The binder covers an extended surface of a TonB C-terminal domain-containing protein from Xanthomonadaceae: a group of β-strands, one of which offers its backbone for hydrogen bonding, together with a neighbouring loop and the methionine-rich N-terminal segment.

Target sequence: MPMQGQMPPPRYPSAALRRGDAGDVVVRVDVDAAGNPGGVTLVQRSGSRDLDRAAMEAVRHWRFHPAQRNGQPIAGSLDIPFEFKPAQ

Starting minibinder, 94 residues: MSPELRRFLEDMKEMALMYPGFLLPALEKLSEEELRRLKEEGEKKHEKIIRQLKKKGGKKAKKWAKELSSPEGKLSFLASFMAQKIYAAAQAAQ

This is the structural model for those sequences.
């Protein structure tokens, strides 16, 4: 499976699930010209610190390619949305 | 595929390449209806996030809302949204 492990989703933290925490998180990830994730910034907080941390932790394990400009690798940023909602 | 959606894919190309290996080819394999639906879902989420930031207010939230509203910010957001949807669908199919 060529995509397995490239973008593992955040785990819904057990405590947050028990409390019924839900919401949207947007994380900004800076990706350097070598493709390495650097800074991770919370652009939108969910209202739950546990959900926010889960999203930030998930992104640190993702793999990226560097942005391209005319075939040349350059630094870039992505704003990555995560939605946490309870099953049913 | 309509010219509108083909231009959308062209505009997204650089952002799609940042996602490991498969986002752009996967988008190109979608039917026109599937691509339009996924794009519309992403746009609705993008609008929701911008509304949330504007409602929250403050210096940082206003700056981020402005950046996310730019054409490049929107494309980055949509690429991220679509990459996750495609990845999740591929994982579920296994």
């Amino acid at each position: 499976m060529p995509m397995q492990g490239q973008m593992p989703p955040p785990r819904y933290p057990s405590a947050a699930l028990r409390r019924g925490d839900a919401g949207d998180v947007v994380v900004r990830v800076d990706v350097d010209a070598a493709g390495n994730p650097g800074g991770v910034t919370l652009v939108q907080r969910s209202g739950s610190r546990d959900l926010d941390r889960a999203a930030m932790e998930a992104v640190r394990h993702w793999r990226f390619h560097p942005a391209q400009r005319n075939g040349q690798p350059i630094a870039g940023s992505l704003d990555i949305p995560f939605e946490f909602k309870p099953a049913q | 595929m309509s010219p509108e959606l083909r231009r959308f894919l062209e505009d997204m190309k650089e952002m799609a390449l940042m996602y490991p290996g498969f986002l752009l080819p996967a988008l190109e394999k979608l039917s026109e209806e599937e691509l339009r639906r996924l794009k519309e879902e992403g746009e609705k989420k993008h609008e929701k996030i911008i509304r949330q930031l504007k409602k929250k207010g403050g210096k940082k939230a206003k700056k981020w809302a402005k950046e996310l509203s730019s054409p490049e910010g929107k494309l980055s957001f949509l690429a991220s949204f679509m990459a996750q949807k495609i990845y999740a669908a591929a994982q579920a199919a296994q």

All structures are computed, and every statement about binding is a prediction drawn from a modelled interface, not a measurement. Each candidate is made from and compared with the template, the best design up to that point. Mutations are always in the binder.

The first candidate changes proline 20 to histidine and tyrosine 87 to isoleucine. Pro20, in a loop, rests against target Gln6, Arg63 and Phe64. Tyr87, in helix 5, lies on target Met3 and Met7 and hydrogen-bonds to that segment's backbone. Introduced together, the mutations give a predicted affinity that is severely compromised. Ile87 keeps the methionine contacts without the hydrogen bonds, His20 only grazes the target, and binder Met18 loses its backbone bond to target His65. Either mutation could be responsible.

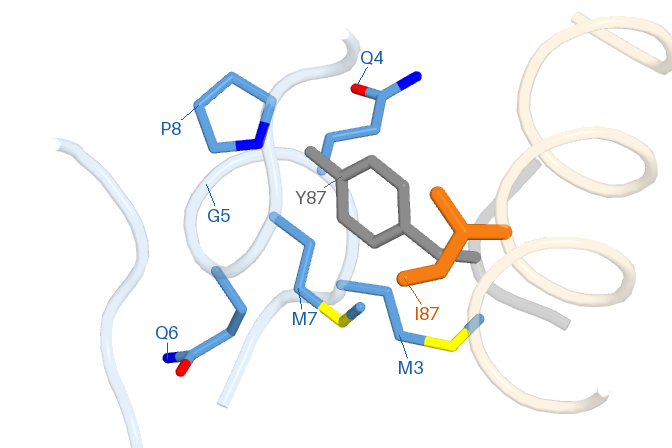
Tyrosine 87 to isoleucine beside target Met3 and Met7, with the old side chain in gray, the new one in orange and target residues in blue. Dashes in these pictures mark polar contacts in a single prediction; only those that persist from model to model count as bonds in the text.

The next candidate pairs tyrosine 87 to tryptophan with serine 76 to isoleucine, replacing a helix 5 residue that hydrogen-bonds to the backbone of target Asp79. The pair greatly weakens predicted binding. Ile76 leans on target Leu78 and Trp87 spreads along target Gln6 to Pro9, but neither bonds to the backbone. Added nonpolar contact apparently fails to replace these polar anchors.

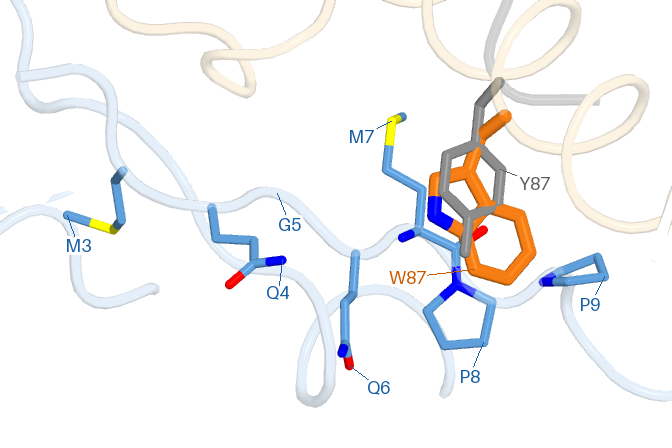
Tyrosine 87 to tryptophan, with target Met3 through Pro9.

Glutamine 52 to tyrosine alters a helix 3 residue that only brushes target Asp24 and Gln44. Its predicted effect on binding is to weaken it. Tyr52 settles against target Gln44 while binder Ile49 loses contact with target Asp24, so the ring may disturb the packing beside it.

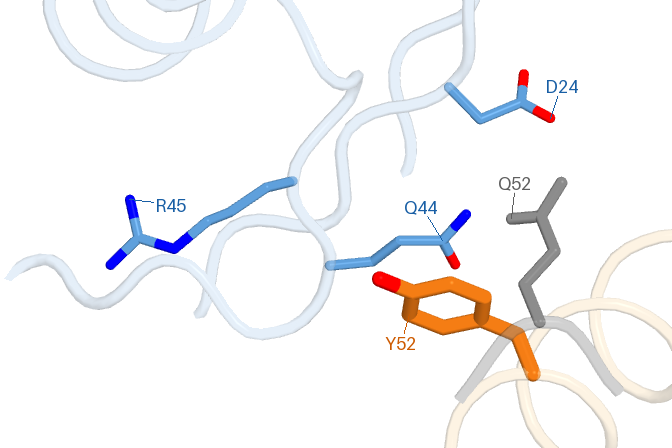
Glutamine 52 to tyrosine, near target Asp24, Gln44 and Arg45.

Phenylalanine 22 to serine and tryptophan 64 to leucine replace two aromatics: Phe22 in helix 2 touches target Met3, and Trp64 in helix 4 covers target Leu42 and Val43. With both mutations, the candidate is predicted to rank far below the template as a binder. Ser22 makes no lasting contact, and Leu64 retains only target Val43. Lost hydrophobic burial at either site is a plausible cause.

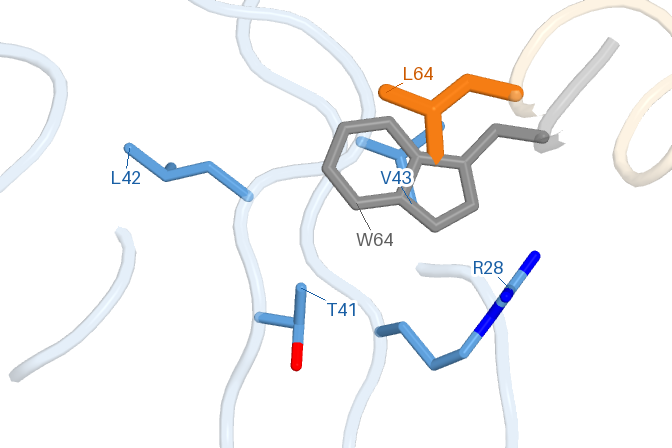
Tryptophan 64 to leucine, facing target Leu42 and Val43.

Glutamine 52 to glutamate comes with glutamine 91 to methionine. Binder Gln52 sits at the fringe of target Asp24 and Gln44, and Gln91, in helix 5, scarcely reaches target Met3 and Gln4. Where these mutations are made, predicted affinity climbs, and the candidate becomes the template. Glu52 hydrogen-bonds to target Gln44 despite the nearby negative charge of target Asp24, and Met91 lies against target Met3 and Gln4. Firming up these marginal contacts probably helps, though their shares cannot be separated.

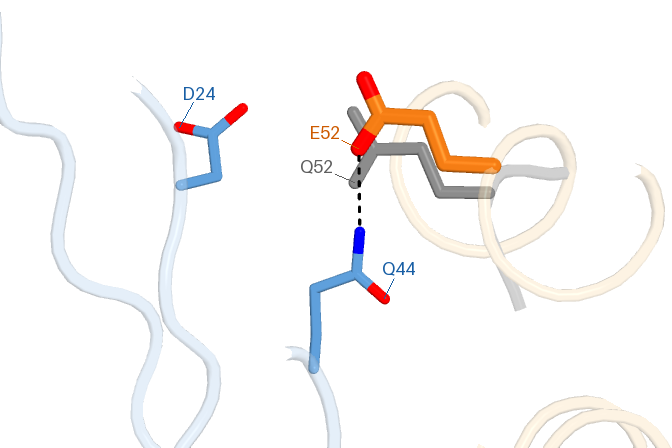
Glutamine 52 to glutamate, with target Asp24 and Gln44.

Glutamate 67 to alanine is combined with tyrosine 87 to methionine. Glu67, in helix 4, forms a salt bridge with target Arg28, while Tyr87 touches target Met3 and Met7 and bonds to the backbone of target Gly5. Introduced into the template, the pair gives a sharply reduced computed affinity. The salt bridge and the hydrogen bond both disappear, with Met87 holding only target Met7, and either loss could matter.

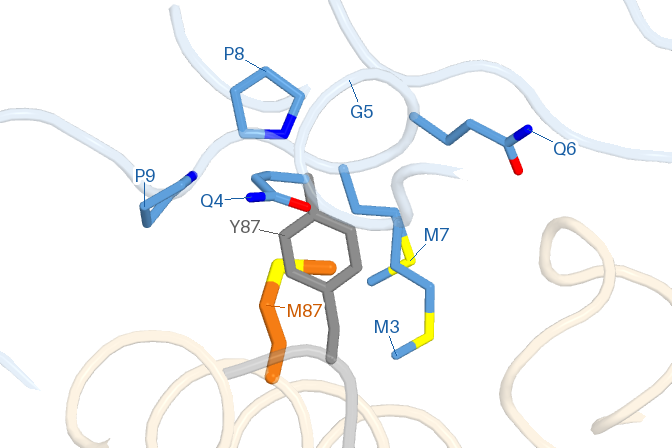
Tyrosine 87 to methionine, alongside target Met3, Gly5 and Met7.

Tyrosine 87 to phenylalanine, made alone, removes just the hydroxyl from the side chain that bonds to target Gly5. The mutation greatly weakens modelled binding. Phe87 still contacts target Met7, and now Pro8, but cannot form the hydrogen bond. That bond is missing with isoleucine, tryptophan and methionine too, which suggests that the hydroxyl secures the target's N-terminal segment.

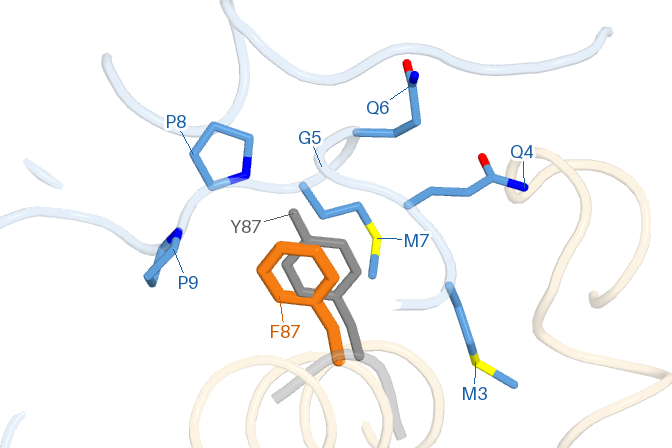
Tyrosine 87 to phenylalanine, with target Gly5, Met7 and Pro8.

Phenylalanine 77 to tyrosine and glutamine 84 to leucine both fall in helix 5. Phe77 rests on target Pro81, while Gln84 bonds to that proline's backbone and touches target Met7, Trp62 and Phe82. What the pair does to predicted binding is weaken it substantially. Both new side chains keep the packing, but Leu84 cannot hydrogen-bond. An unpartnered backbone group is a likely cost, although Tyr77 may contribute.

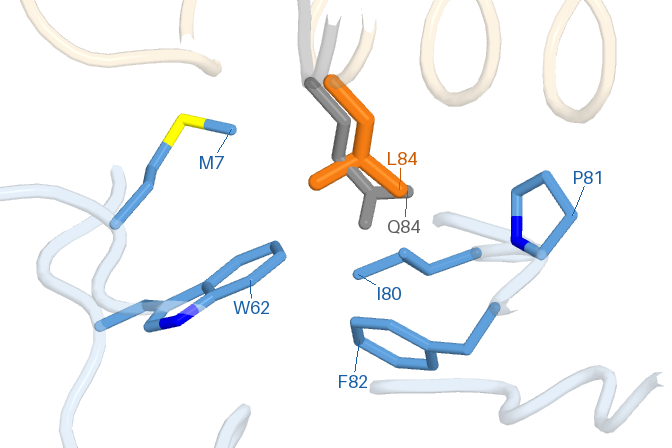
Glutamine 84 to leucine, among target Trp62, Pro81 and Phe82.

Leucine 17 to arginine accompanies tryptophan 64 to arginine. Leu17, in helix 1, skims target His65, and Trp64 lies over target Leu42 and Val43. With the two arginines, the binder is expected to rank above the template, and both are carried forward. Arg17 stays peripheral, and Arg64 keeps target Val43 but approaches the like-charged target Arg28. Binder Lys56 gains a hydrogen bond to target Gln44, whereas binder Tyr19 loses packing. These contacts do not clearly explain the gain.

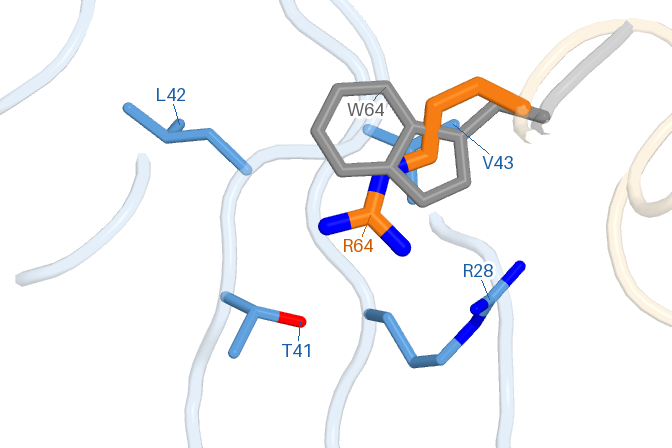
Tryptophan 64 to arginine, near target Arg28, Leu42 and Val43.

Methionine 18 to leucine changes a helix 1 residue that nestles among target Val31, Ala67, Gly76 and Leu78 and pairs its backbone with that of target His65. Where this mutation is made, predicted affinity falls steeply. Leu18 keeps the backbone bond and touches target Pro66, Ala67 and Leu78, but no longer Val31 or Gly76. The shorter, branched side chain probably cannot reach as deeply into this pocket.

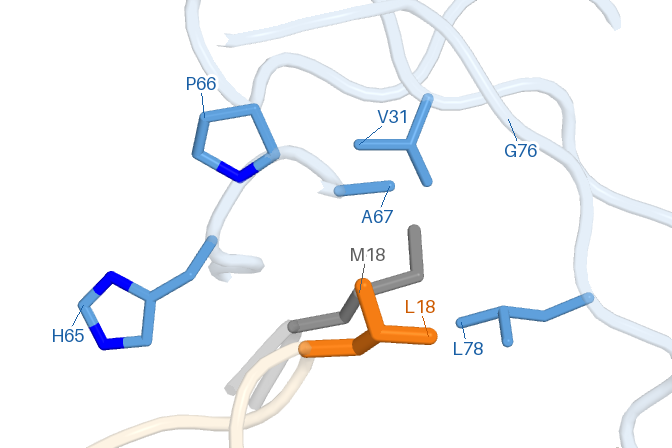
Methionine 18 to leucine, with target Val31, His65, Ala67 and Leu78.

Isoleucine 49 to threonine is made with glutamine 84 to valine. Ile49, in helix 3, sits against target Asp24, Val26 and Gln44, and Gln84 bonds to the backbone of target Pro81. Introduced together, they give a much poorer expected affinity. Thr49 hardly meets the target, and Val84 touches target Trp62 and Phe82 without the hydrogen bond. Looser packing and the missing bond are both plausible causes.

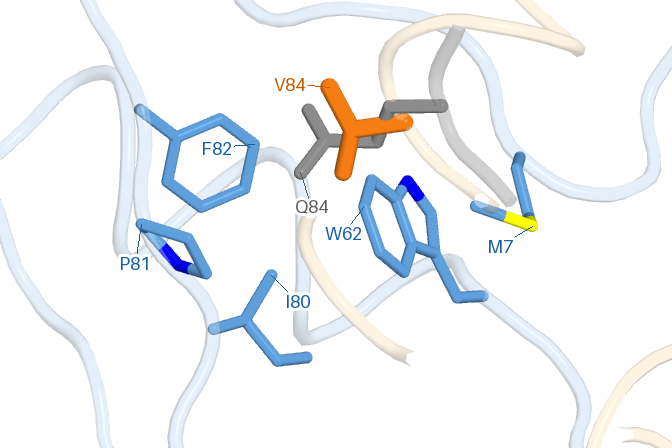
Glutamine 84 to valine, beside target Trp62, Pro81 and Phe82.

Alanine 16 to methionine affects a helix 1 position with no persistent target contact. The mutation strengthens predicted binding and joins the template. Met16 also stays clear of the target, so any effect is presumably indirect. Binder Met18 gains contact with target Pro66, binder Tyr19 with target Met7, and binder Tyr87 with the backbone of target Gln6, although other contacts are lost.

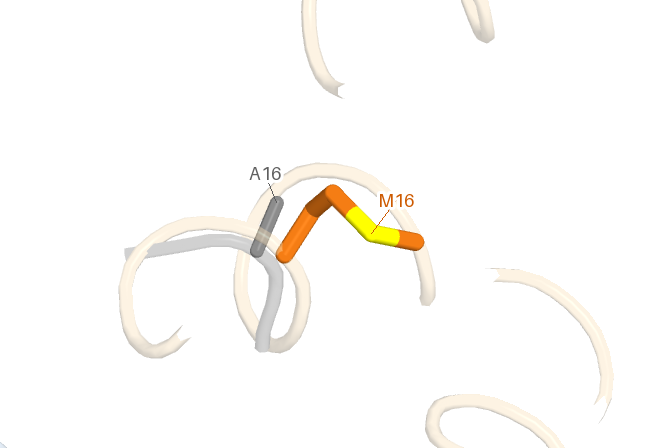
Alanine 16 to methionine, with no target residue close enough to draw.

Arginine 17 to glutamine removes a charge from a residue that only grazes target His65. What this does to predicted binding is leave it about as is, and the template keeps Arg17. Gln17 lightly brushes target His65 and Gln68, suggesting that the charge matters little here.

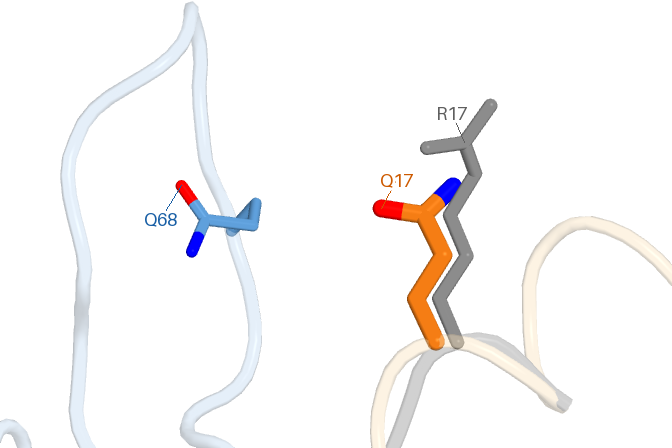
Arginine 17 to glutamine, near target Gln68.

Arginine 64 to asparagine is paired with glutamine 84 to lysine. Arg64 touches target Val43 and bonds to the backbone of target Leu42, while Gln84 engages target Trp62, Phe82 and the Pro81 backbone. With these mutations, the candidate is predicted to rank alongside the template, which is retained. Asn64 contacts target Val43 and bonds to its backbone, and Lys84 reproduces the glutamine's interactions. The contrast with leucine and valine suggests that position 84 needs a hydrogen-bond donor.

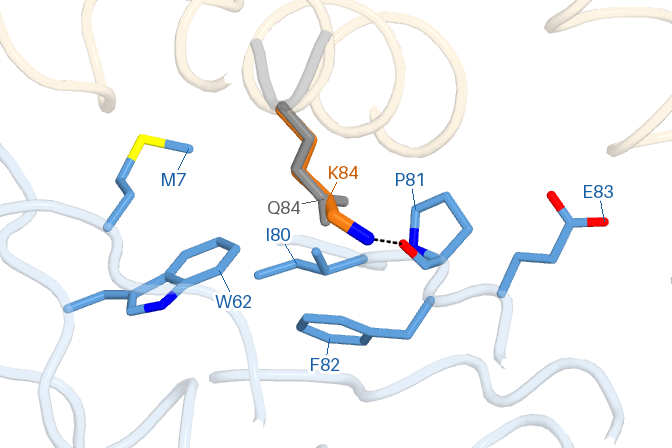
Glutamine 84 to lysine, with target Trp62, Pro81 and Phe82.

Isoleucine 49 to arginine and alanine 83 to isoleucine both enlarge side chains. Ile49 lies on target Asp24, Val26 and Gln44, and Ala83, in helix 5, just reaches target Met7. Where both are made, computed affinity drops sharply. The binder cannot be placed reliably on the target, so its new contacts are unknown and crowding is only a conjecture.

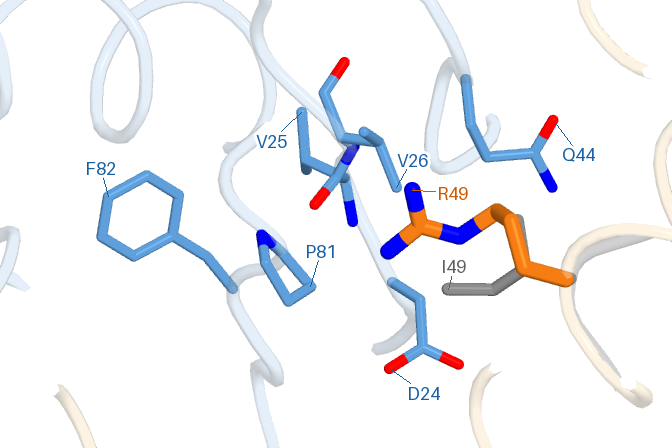
Isoleucine 49 to arginine, overlaid on the template's pose beside target Asp24, Val26 and Gln44.

Glutamate 67 to tryptophan and serine 76 to lysine replace the partners of target Arg28 and the target Asp79 backbone, respectively. Introduced into the binder, they give a predicted affinity that is heavily compromised. Trp67 hydrogen-bonds to target Asp79, while Lys76 touches target Leu78 and bonds to the backbone of target Ser77. These interactions apparently do not make up for the original salt bridge and serine bond.

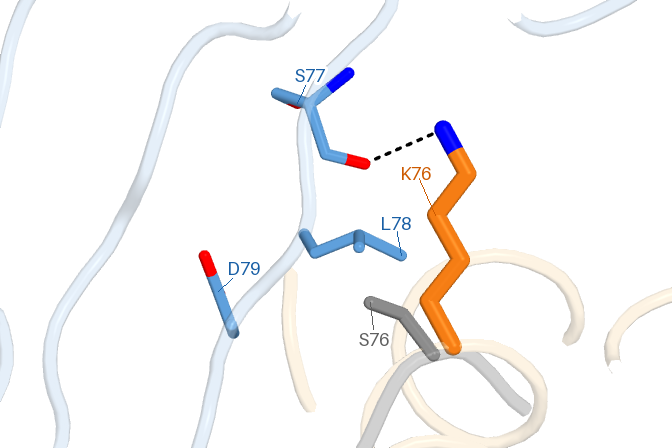
Serine 76 to lysine, along target Ser77, Leu78 and Asp79.

The best design overall carries alanine 16 to methionine, leucine 17 to arginine, glutamine 52 to glutamate, tryptophan 64 to arginine and glutamine 91 to methionine. It is predicted to bind far better than the starting design, and its interface is modelled with confidence.

Final sequence: MSPELRRFLEDMKEMMRMYPGFLLPALEKLSEEELRRLKEEGEKKHEKIIRELKKKGGKKAKKRAKELSSPEGKLSFLASFMAQKIYAAAMAAQ

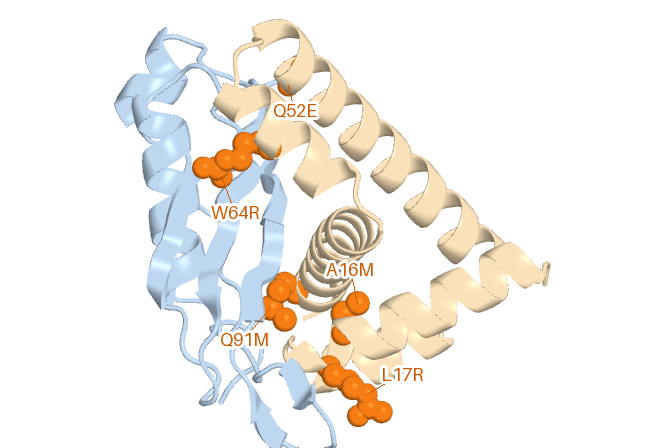
The final complex, with the target in pale blue, the binder in pale orange and side chains that differ from the start as orange spheres.

Against this target, the predictions favor a binder that combines hydrogen bonds to exposed backbone with closely fitted packing. Single mutations give the clearest support for Tyr87, whose hydroxyl appears to hold the target's N-terminal segment, and for Met18, whose unbranched chain reaches target Val31. Paired mutations suggest, less certainly, a long hydrogen-bond donor at binder position 84, a small one at 76, an acid at 67 opposite target Arg28, and hydrophobic residues at 49 and perhaps 22.

The predicted gains arise around this core, from Glu52 with Met91, from Arg17 with Arg64, and from Met16 outside the interface. Binder positions 17 and 64 also appear to accept neutral polar residues. The predictions disfavor tyrosine at 52, enlarging 49 and 83 together, and above all trading a hydrogen bond to the target's backbone for nonpolar contact alone.